# A nanobody against a charged, glycine-rich surface

How can a binder grip a surface made largely of flexible charged side chains and exposed backbone? Charged groups give up water reluctantly unless offered a partner, and glycines have no side chain to hold. This was the problem posed by a site on the Dickkopf N-terminal cysteine-rich domain-containing protein from Penaeus. All structures and binding outcomes here were computed, and none came from an assay.

Target sequence: MNLCLFSLTVGCLVTPCMAQGLSWLFRRLHKAGRHNIRDISGARLCTNDRVCGRGQFCDQHYGVCRDHVTEGHECRRDAMCEGGYACMFGLCQKRIKRGREGARCRKERDCGAGMCCARRHGEQVCQRRVPLGHKCYVPEGGLDYSMNQLCPCESGLVCKYTAQQPPSRHQLMALMSAHEDMRCAAPSHRVD

Starting nanobody: DVQLVESGGGVVQPGGSLRLSCVASGYTSKLYILGWYRQAPGKEREKVAHIYDDGTTTYADSAKGRFTISRDESKNTVYLQMNSLRPEDTAAYYCRAVESKDDEPYWGQGTLVTVSS

Numbering runs sequentially along each chain and follows no antibody scheme. In the starting model, the binder's CDR2 loop faced the target's Arg54 and Glu82, CDR1 lay near Arg54, Glu82 and Gly83, and CDR3 ran along Gly83, Gly84, Tyr85, Lys94, Arg95 and Lys97. Every substitution was made in the binder, on the current lead, initially this starting sequence.

## Design 1: positions 32 and 33

CDR1 took two substitutions, tyrosine 32 to tryptophan and isoleucine 33 to glutamine. Tyr32 had rested against target Arg54, and Ile33 against target Glu82 and Gly83.

This binder was predicted to engage the target less tightly than the current lead. Trp32 reached both Arg54 and Gly83, and Gln33 hydrogen-bonded to Glu82. These plausible contacts did not explain the decline.

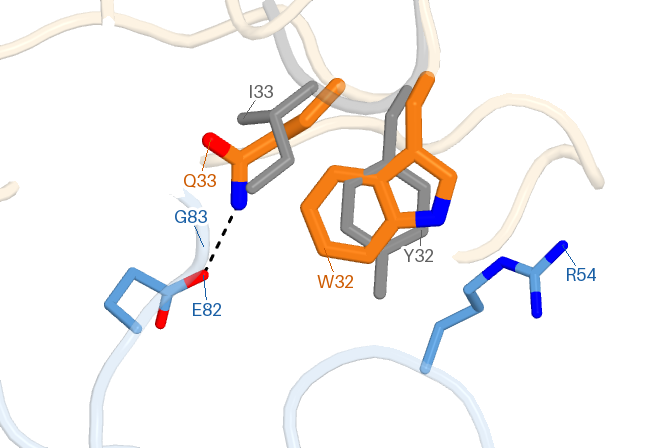
Tyrosine 32 to tryptophan and isoleucine 33 to glutamine, with old side chains gray, new ones orange, and target Arg54, Glu82 and Gly83 blue. Throughout, dashed lines are the polar contacts of just the one model drawn; the text counts only contacts that most of the models share.

## Design 2: positions 50 and 52

In CDR2, histidine 50 went to asparagine and tyrosine 52 to alanine. Both had touched target Glu82; Tyr52 also hydrogen-bonded to it and lay against target Arg54 and Gly55.

Predicted binding was far looser, with no reliable placement of the binder. Alanine offers neither a broad ring nor a hydroxyl, a likely cost, although the substitutions were not separated.

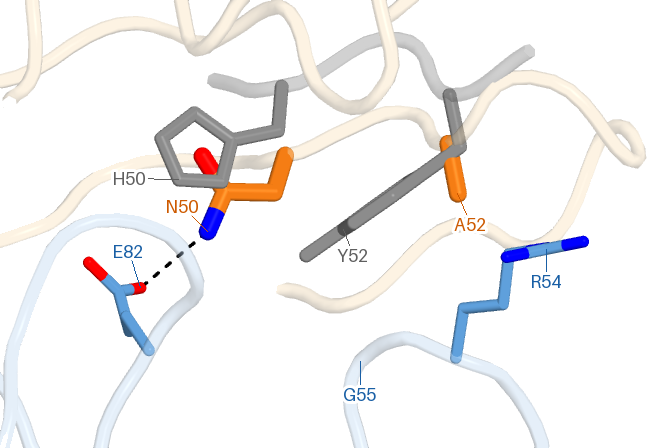
Histidine 50 to asparagine and tyrosine 52 to alanine, with target Arg54, Gly55 and Glu82.

## Design 3: positions 50, 101 and 104

Histidine 50 to asparagine, beside target Glu82, was combined with lysine 101 to glutamate and glutamate 104 to leucine in CDR3. Lys101 had bonded backbone to backbone with target Gly84, and Glu104 to the backbone of target Lys97.

The modelled association seemed to deteriorate. Asn50 and the binder's Tyr37 and Arg96 bonded to Glu82, while Leu104 lay along target Arg95, Ile96 and Lys97. However, Glu101 only grazed the target, and the binder's Tyr52 lost its bond to Glu82. Such losses may have outweighed the gains.

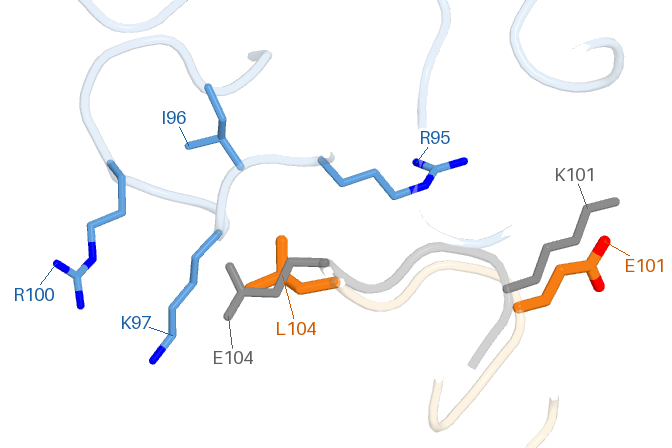
Lysine 101 to glutamate and glutamate 104 to leucine, with target Arg95, Ile96 and Lys97.

## Design 4: positions 104 and 105

Glutamate 104 to leucine was paired with proline 105 to tyrosine. Glu104 had bonded to the backbone of target Lys97, and Pro105 had touched target Gly84 and Lys94.

Binding rose, per the model, and this became the current lead. Leu104 lay along target Arg95, Ile96 and Lys97, and Tyr105 added contact with target Tyr85. The binder's Asp103 engaged Arg95 and the Gly84 backbone, and its Asp54 formed a salt bridge with target Arg54, though CDR1 contacts faded. Arginine and lysine have long hydrocarbon stems, which probably suited the new nonpolar surfaces.

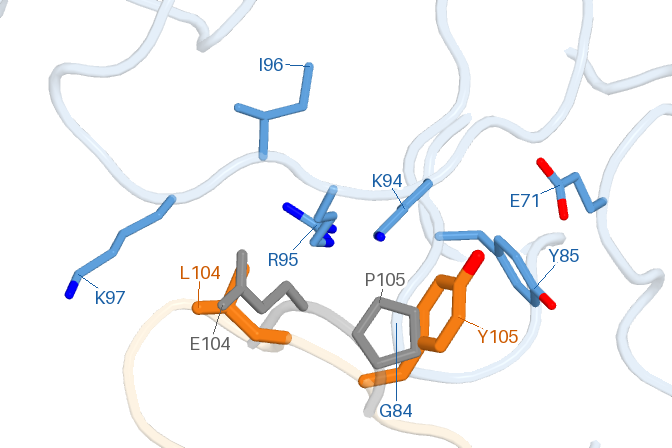
Glutamate 104 to leucine and proline 105 to tyrosine, with target Tyr85, Lys94, Arg95 and Lys97.

## Design 5: positions 50, 52 and 105

The substitutions were histidine 50 to tyrosine, tyrosine 52 to valine and tyrosine 105 to glutamine. His50 had touched target Glu82; Tyr52, target Arg54, Gly55 and Glu82; and Tyr105, target Gly84, Tyr85 and Lys94.

Predicted binding dropped sharply, and no dependable complex emerged. Removing rings from two separate parts of the interface may have been too costly.

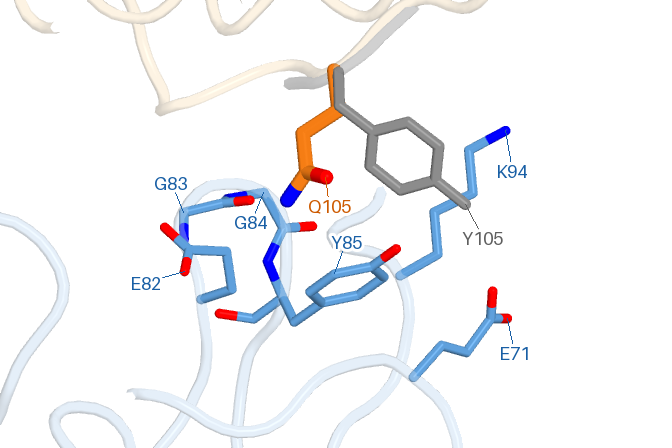
Tyrosine 105 to glutamine, overlaid on the earlier pose, with target Gly84, Tyr85 and Lys94.

## Design 6: positions 54 and 103

Aspartate 54 went to glycine and aspartate 103 to isoleucine. They had formed salt bridges with target Arg54 and Arg95 respectively, and Asp103 also bonded to the backbone of target Gly84.

This binder was predicted to engage far less tightly than the current lead, and its position was uncertain. Neither replacement can pair with an arginine's charge, which probably mattered.

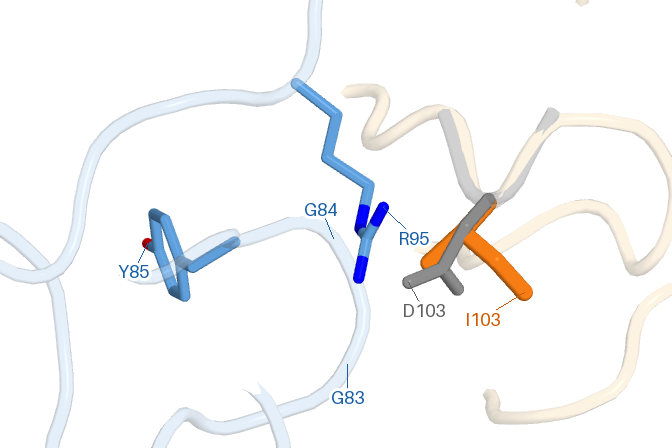
Aspartate 103 to isoleucine, overlaid on the earlier pose, with target Gly84 and Arg95.

## Design 7: positions 103, 104 and 105

Aspartate 103 went to tyrosine, leucine 104 to aspartate and tyrosine 105 to leucine. The old residues had spanned the target's Gly84, Tyr85 and Lys94 through Lys97.

Computed binding was much looser, without a convincing arrangement. The loop kept its net charge, so the exact location of the acid may have counted for more than its presence.

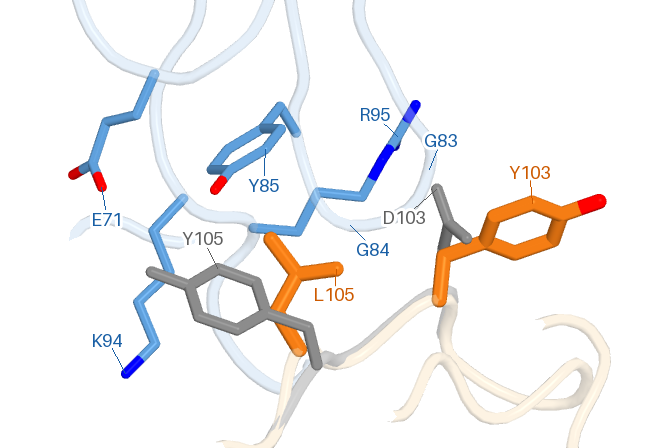
Aspartate 103 to tyrosine and tyrosine 105 to leucine, overlaid on the earlier pose, with target Gly84, Tyr85, Lys94 and Arg95.

## Design 8: positions 33, 50 and 105

Isoleucine 33 to glutamine and histidine 50 to asparagine accompanied tyrosine 105 to leucine. Ile33 had only brushed target Glu82 and Gly83, His50 had touched Glu82, and Tyr105 had covered target Gly84, Tyr85 and Lys94.

The predicted association seemed to improve, making this the current lead. Gln33, Asn50 and the binder's framework Tyr37 hydrogen-bonded to Glu82, and the binder's Arg96 formed a salt bridge with it. Leu105 kept the tyrosine's partners. Surrounding a carboxylate with donors plausibly repaid its loss of water. Yet Gln33 and Asn50 had each appeared in a less favorable design, so the credit belonged to the combination.

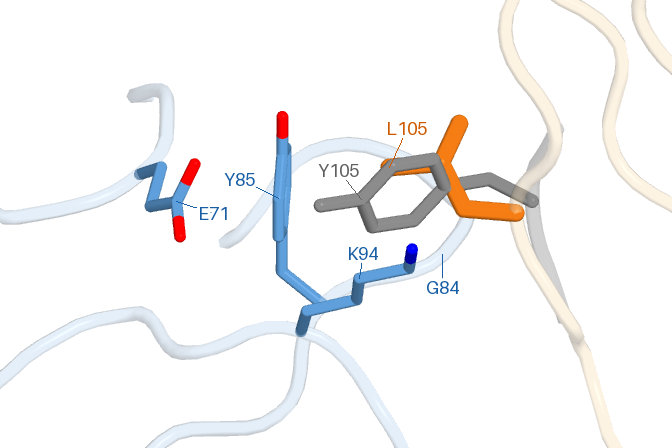
Tyrosine 105 to leucine, with target Gly84, Tyr85 and Lys94.

## Design 9: positions 56 and 96

Threonine 56 went to aspartate and arginine 96 to glutamine. Thr56 had touched target Arg54; Arg96 had paired with target Glu82, bonded to the Gly83 backbone and leaned on Tyr85.

Binding dropped in the model. Asp56 still touched Arg54, but Gln96 made no lasting contact, and the binder's Gln33 and Tyr37 lost their bonds to Glu82. This suggested that Arg96 had organized that network.

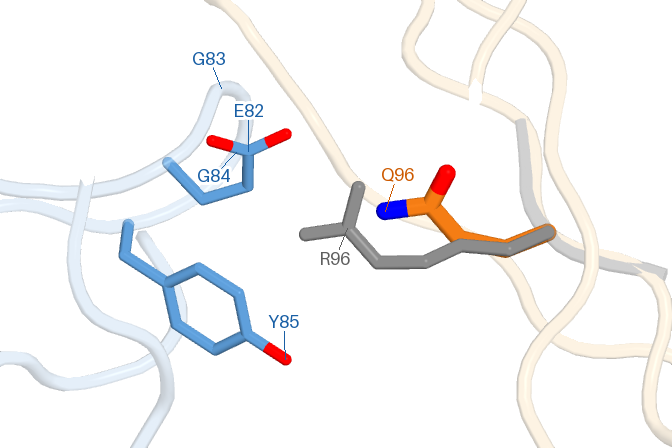
Arginine 96 to glutamine, with target Glu82, Gly83 and Tyr85.

## Design 10: positions 103, 104 and 105

The substitutions were aspartate 103 to tyrosine, leucine 104 to phenylalanine and leucine 105 to isoleucine. Asp103 had held target Gly84 and Arg95; Leu104 had touched target Arg95 and Lys97, and Leu105 target Gly84, Tyr85 and Lys94.

Predicted binding dropped steeply, leaving no trustworthy pose. Positions 104 and 105 stayed nonpolar, making the lost aspartate a suspect, though added bulk could also have interfered.

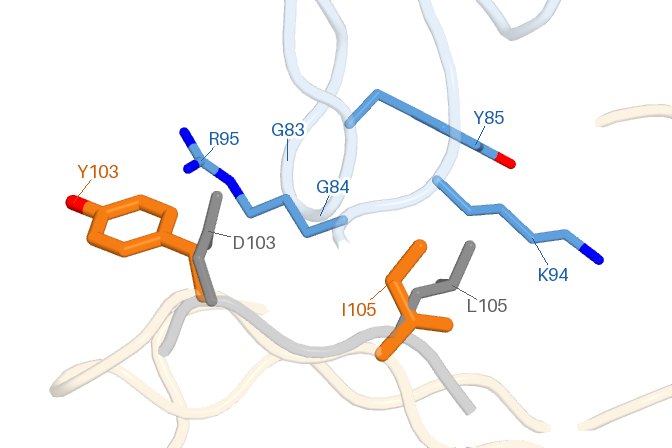
Aspartate 103 to tyrosine and leucine 105 to isoleucine, with target Gly84, Tyr85, Lys94 and Arg95.

## Design 11: positions 32, 52 and 105

Tyrosine 32 went to threonine, tyrosine 52 to tryptophan and leucine 105 to valine. Tyr32 had been marginal to the interface, Tyr52 had lain against target Arg54, and Leu105 against target Gly84, Tyr85 and Lys94.

This binder was predicted to engage about as tightly as the current lead, which was retained. Thr32 had no steady partner, Trp52 covered target Arg54 and Gly55, and Val105 kept the leucine's contacts. The larger ring may have offset the loss of the bonds from Gln33 and Asn50 to target Glu82.

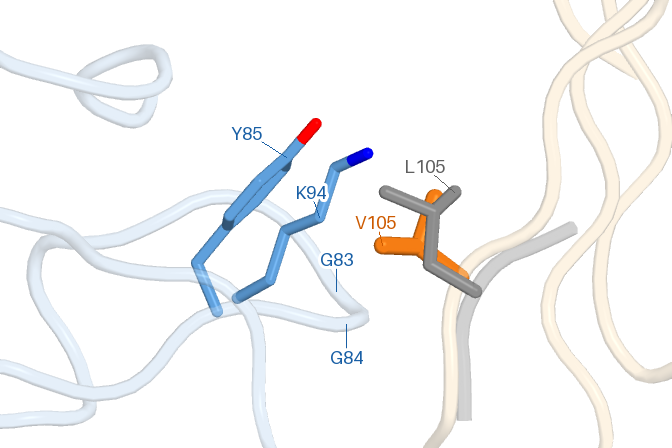
Leucine 105 to valine, with target Gly84, Tyr85 and Lys94.

## Design 12: positions 56 and 105

Threonine 56, beside target Arg54, went to valine, and leucine 105, against target Gly84, Tyr85 and Lys94, went to arginine.

Predicted binding was far looser, and the binder adopted a different pose. Arg105 bonded to target Glu82 and the Gly83 backbone, while Val56 skimmed target Arg38, Arg44 and Gln56. A positive charge was probably ill suited to the original spot beside Lys94.

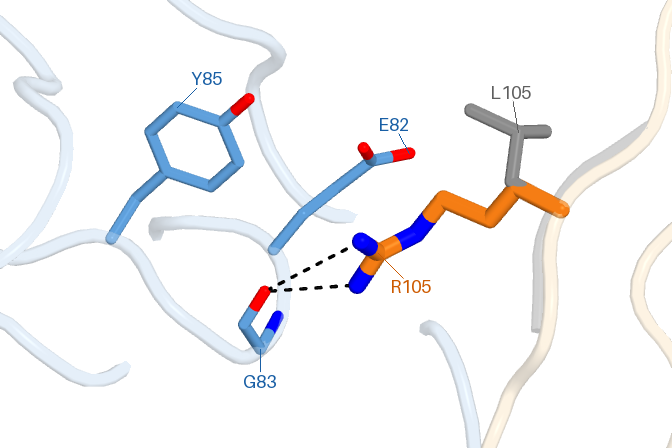
Leucine 105 to arginine, with the old binder overlaid on the new pose, and target Glu82, Gly83 and Tyr85.

## Design 13: positions 52 and 105

Tyrosine 52 went to lysine and leucine 105 to tyrosine. They had rested against target Arg54 and the target's Gly84, Tyr85 and Lys94 patch, respectively.

The computed association seemed to deteriorate badly, with no credible docking. Tyr105 had been accommodated in Design 4, so suspicion fell more on Lys52, which replaced a ring with a positive charge beside an arginine.

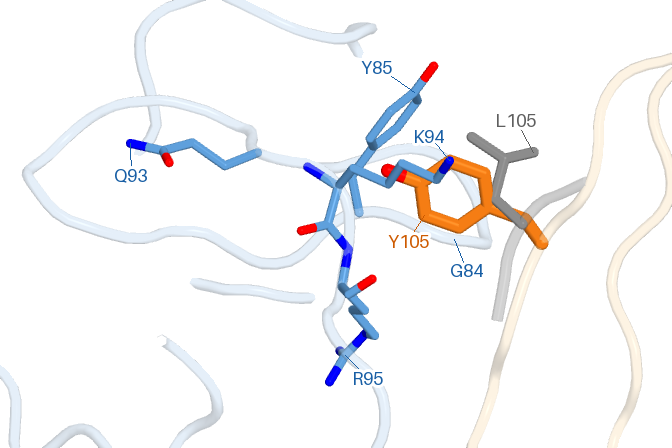
Leucine 105 to tyrosine, overlaid on the earlier pose, with target Gly84, Tyr85 and Lys94.

## Design 14: positions 52, 98 and 105

Tyrosine 52 went to isoleucine, valine 98 to phenylalanine and leucine 105 to tyrosine. Tyr52 had touched target Arg54; Val98, target Gly83 and Gly84; and Leu105, target Gly84, Tyr85 and Lys94.

Binding dropped heavily, per the model, and the pose was unresolved. Position 52 again lacked a ring, and the larger CDR3 residues may have crowded the target's glycines.

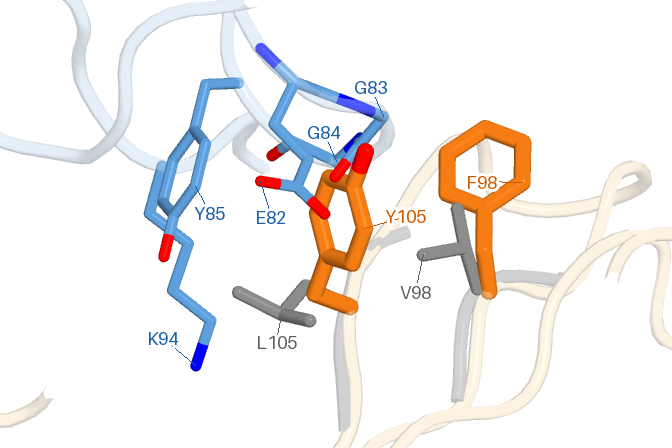
Valine 98 to phenylalanine and leucine 105 to tyrosine, overlaid on the earlier pose, with target Gly83, Gly84, Tyr85 and Lys94.

## Design 15: positions 50, 103 and 104

Asparagine 50 went to histidine, aspartate 103 to tryptophan and leucine 104 to glutamate. Asn50 had bonded to target Glu82, Asp103 to target Gly84 and Arg95, and Leu104 had touched target Arg95 and Lys97.

Predicted binding fell greatly, with no settled complex. His50 and Glu104 had both been present in the starting interface, which made Trp103 the likelier cause.

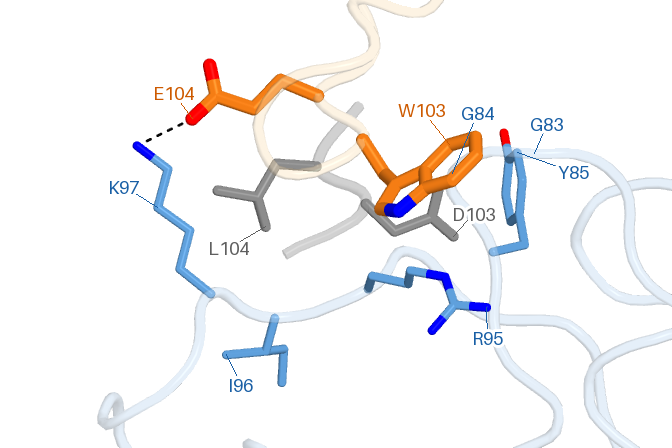
Aspartate 103 to tryptophan and leucine 104 to glutamate, with target Gly84, Arg95 and Lys97.

## Design 16: positions 33 and 103

Glutamine 33 and aspartate 103 both went to asparagine. Gln33 had bonded to target Glu82, and Asp103 to target Arg95 and the Gly84 backbone.

This binder was predicted to engage less tightly than the current lead. Asn33, perhaps too short, made no steady contact. Asn103 kept the backbone bond and still touched Arg95, but without a salt bridge. A new salt bridge between the binder's Asp1 and target Lys97 apparently did not compensate.

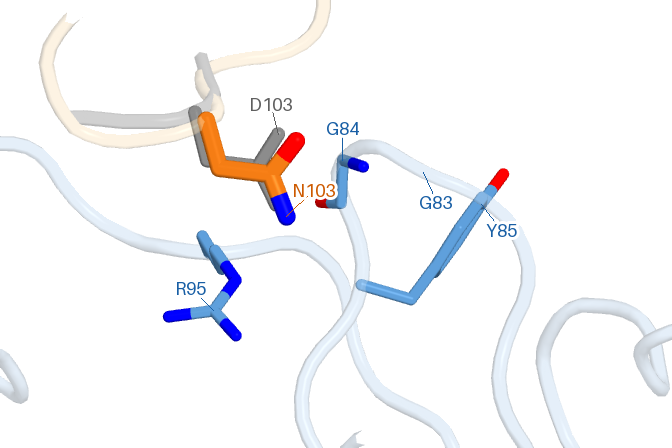
Aspartate 103 to asparagine, with target Gly84 and Arg95.

## Design 17: positions 103 and 104

Aspartate 103 went to valine and leucine 104 to methionine. Asp103 had bonded to target Gly84 and Arg95, and Leu104 had lain along target Arg95 and Lys97.

Modelled binding was far looser, and the binder could not be placed with confidence. Methionine resembles leucine, so the loss of polar bonding at 103 was the more probable explanation.

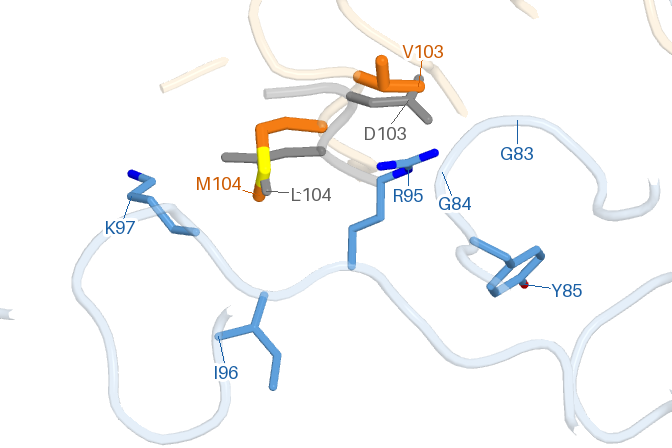
Aspartate 103 to valine and leucine 104 to methionine, with target Gly84, Arg95 and Lys97.

## The resulting binder

Design 8 was the best overall. It carried isoleucine 33 to glutamine, histidine 50 to asparagine, glutamate 104 to leucine and proline 105 to leucine. It was predicted to bind far better than the start, with moderate confidence in its interface.

Final sequence: DVQLVESGGGVVQPGGSLRLSCVASGYTSKLYQLGWYRQAPGKEREKVANIYDDGTTTYADSAKGRFTISRDESKNTVYLQMNSLRPEDTAAYYCRAVESKDDLLYWGQGTLVTVSS

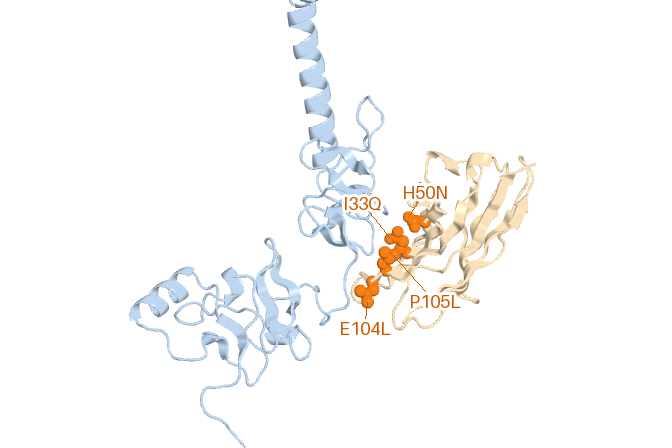
The whole final complex, with the target pale blue, the binder pale orange, and side chains differing from the start as orange spheres.

## What this target wants from a binder

The predictions favored hydrogen-bond donors around target Glu82, supplied by the binder's Gln33, Tyr37 and Asn50 together with a positively charged Arg96. At target Arg54 they favored an aromatic residue at binder position 52, tyrosine or tryptophan, with Asp53 and Asp54 providing countercharge.

In CDR3 they favored aspartate at 103, able to engage both target Arg95 and the Gly84 backbone, and a compact Val98 over the target's glycines. Nonpolar residues suited the next positions: leucine at 104 along target Arg95 and Lys97, and leucine at 105 against target Tyr85 and Lys94, where valine and tyrosine also fitted in some combinations.

The predictions disfavored designs with a nonaromatic residue at 52, a hydrophobic or aromatic residue at 103, glutamine at 96, or arginine at 105. Because every design changed several residues together, these preferences remained inferences about individual positions.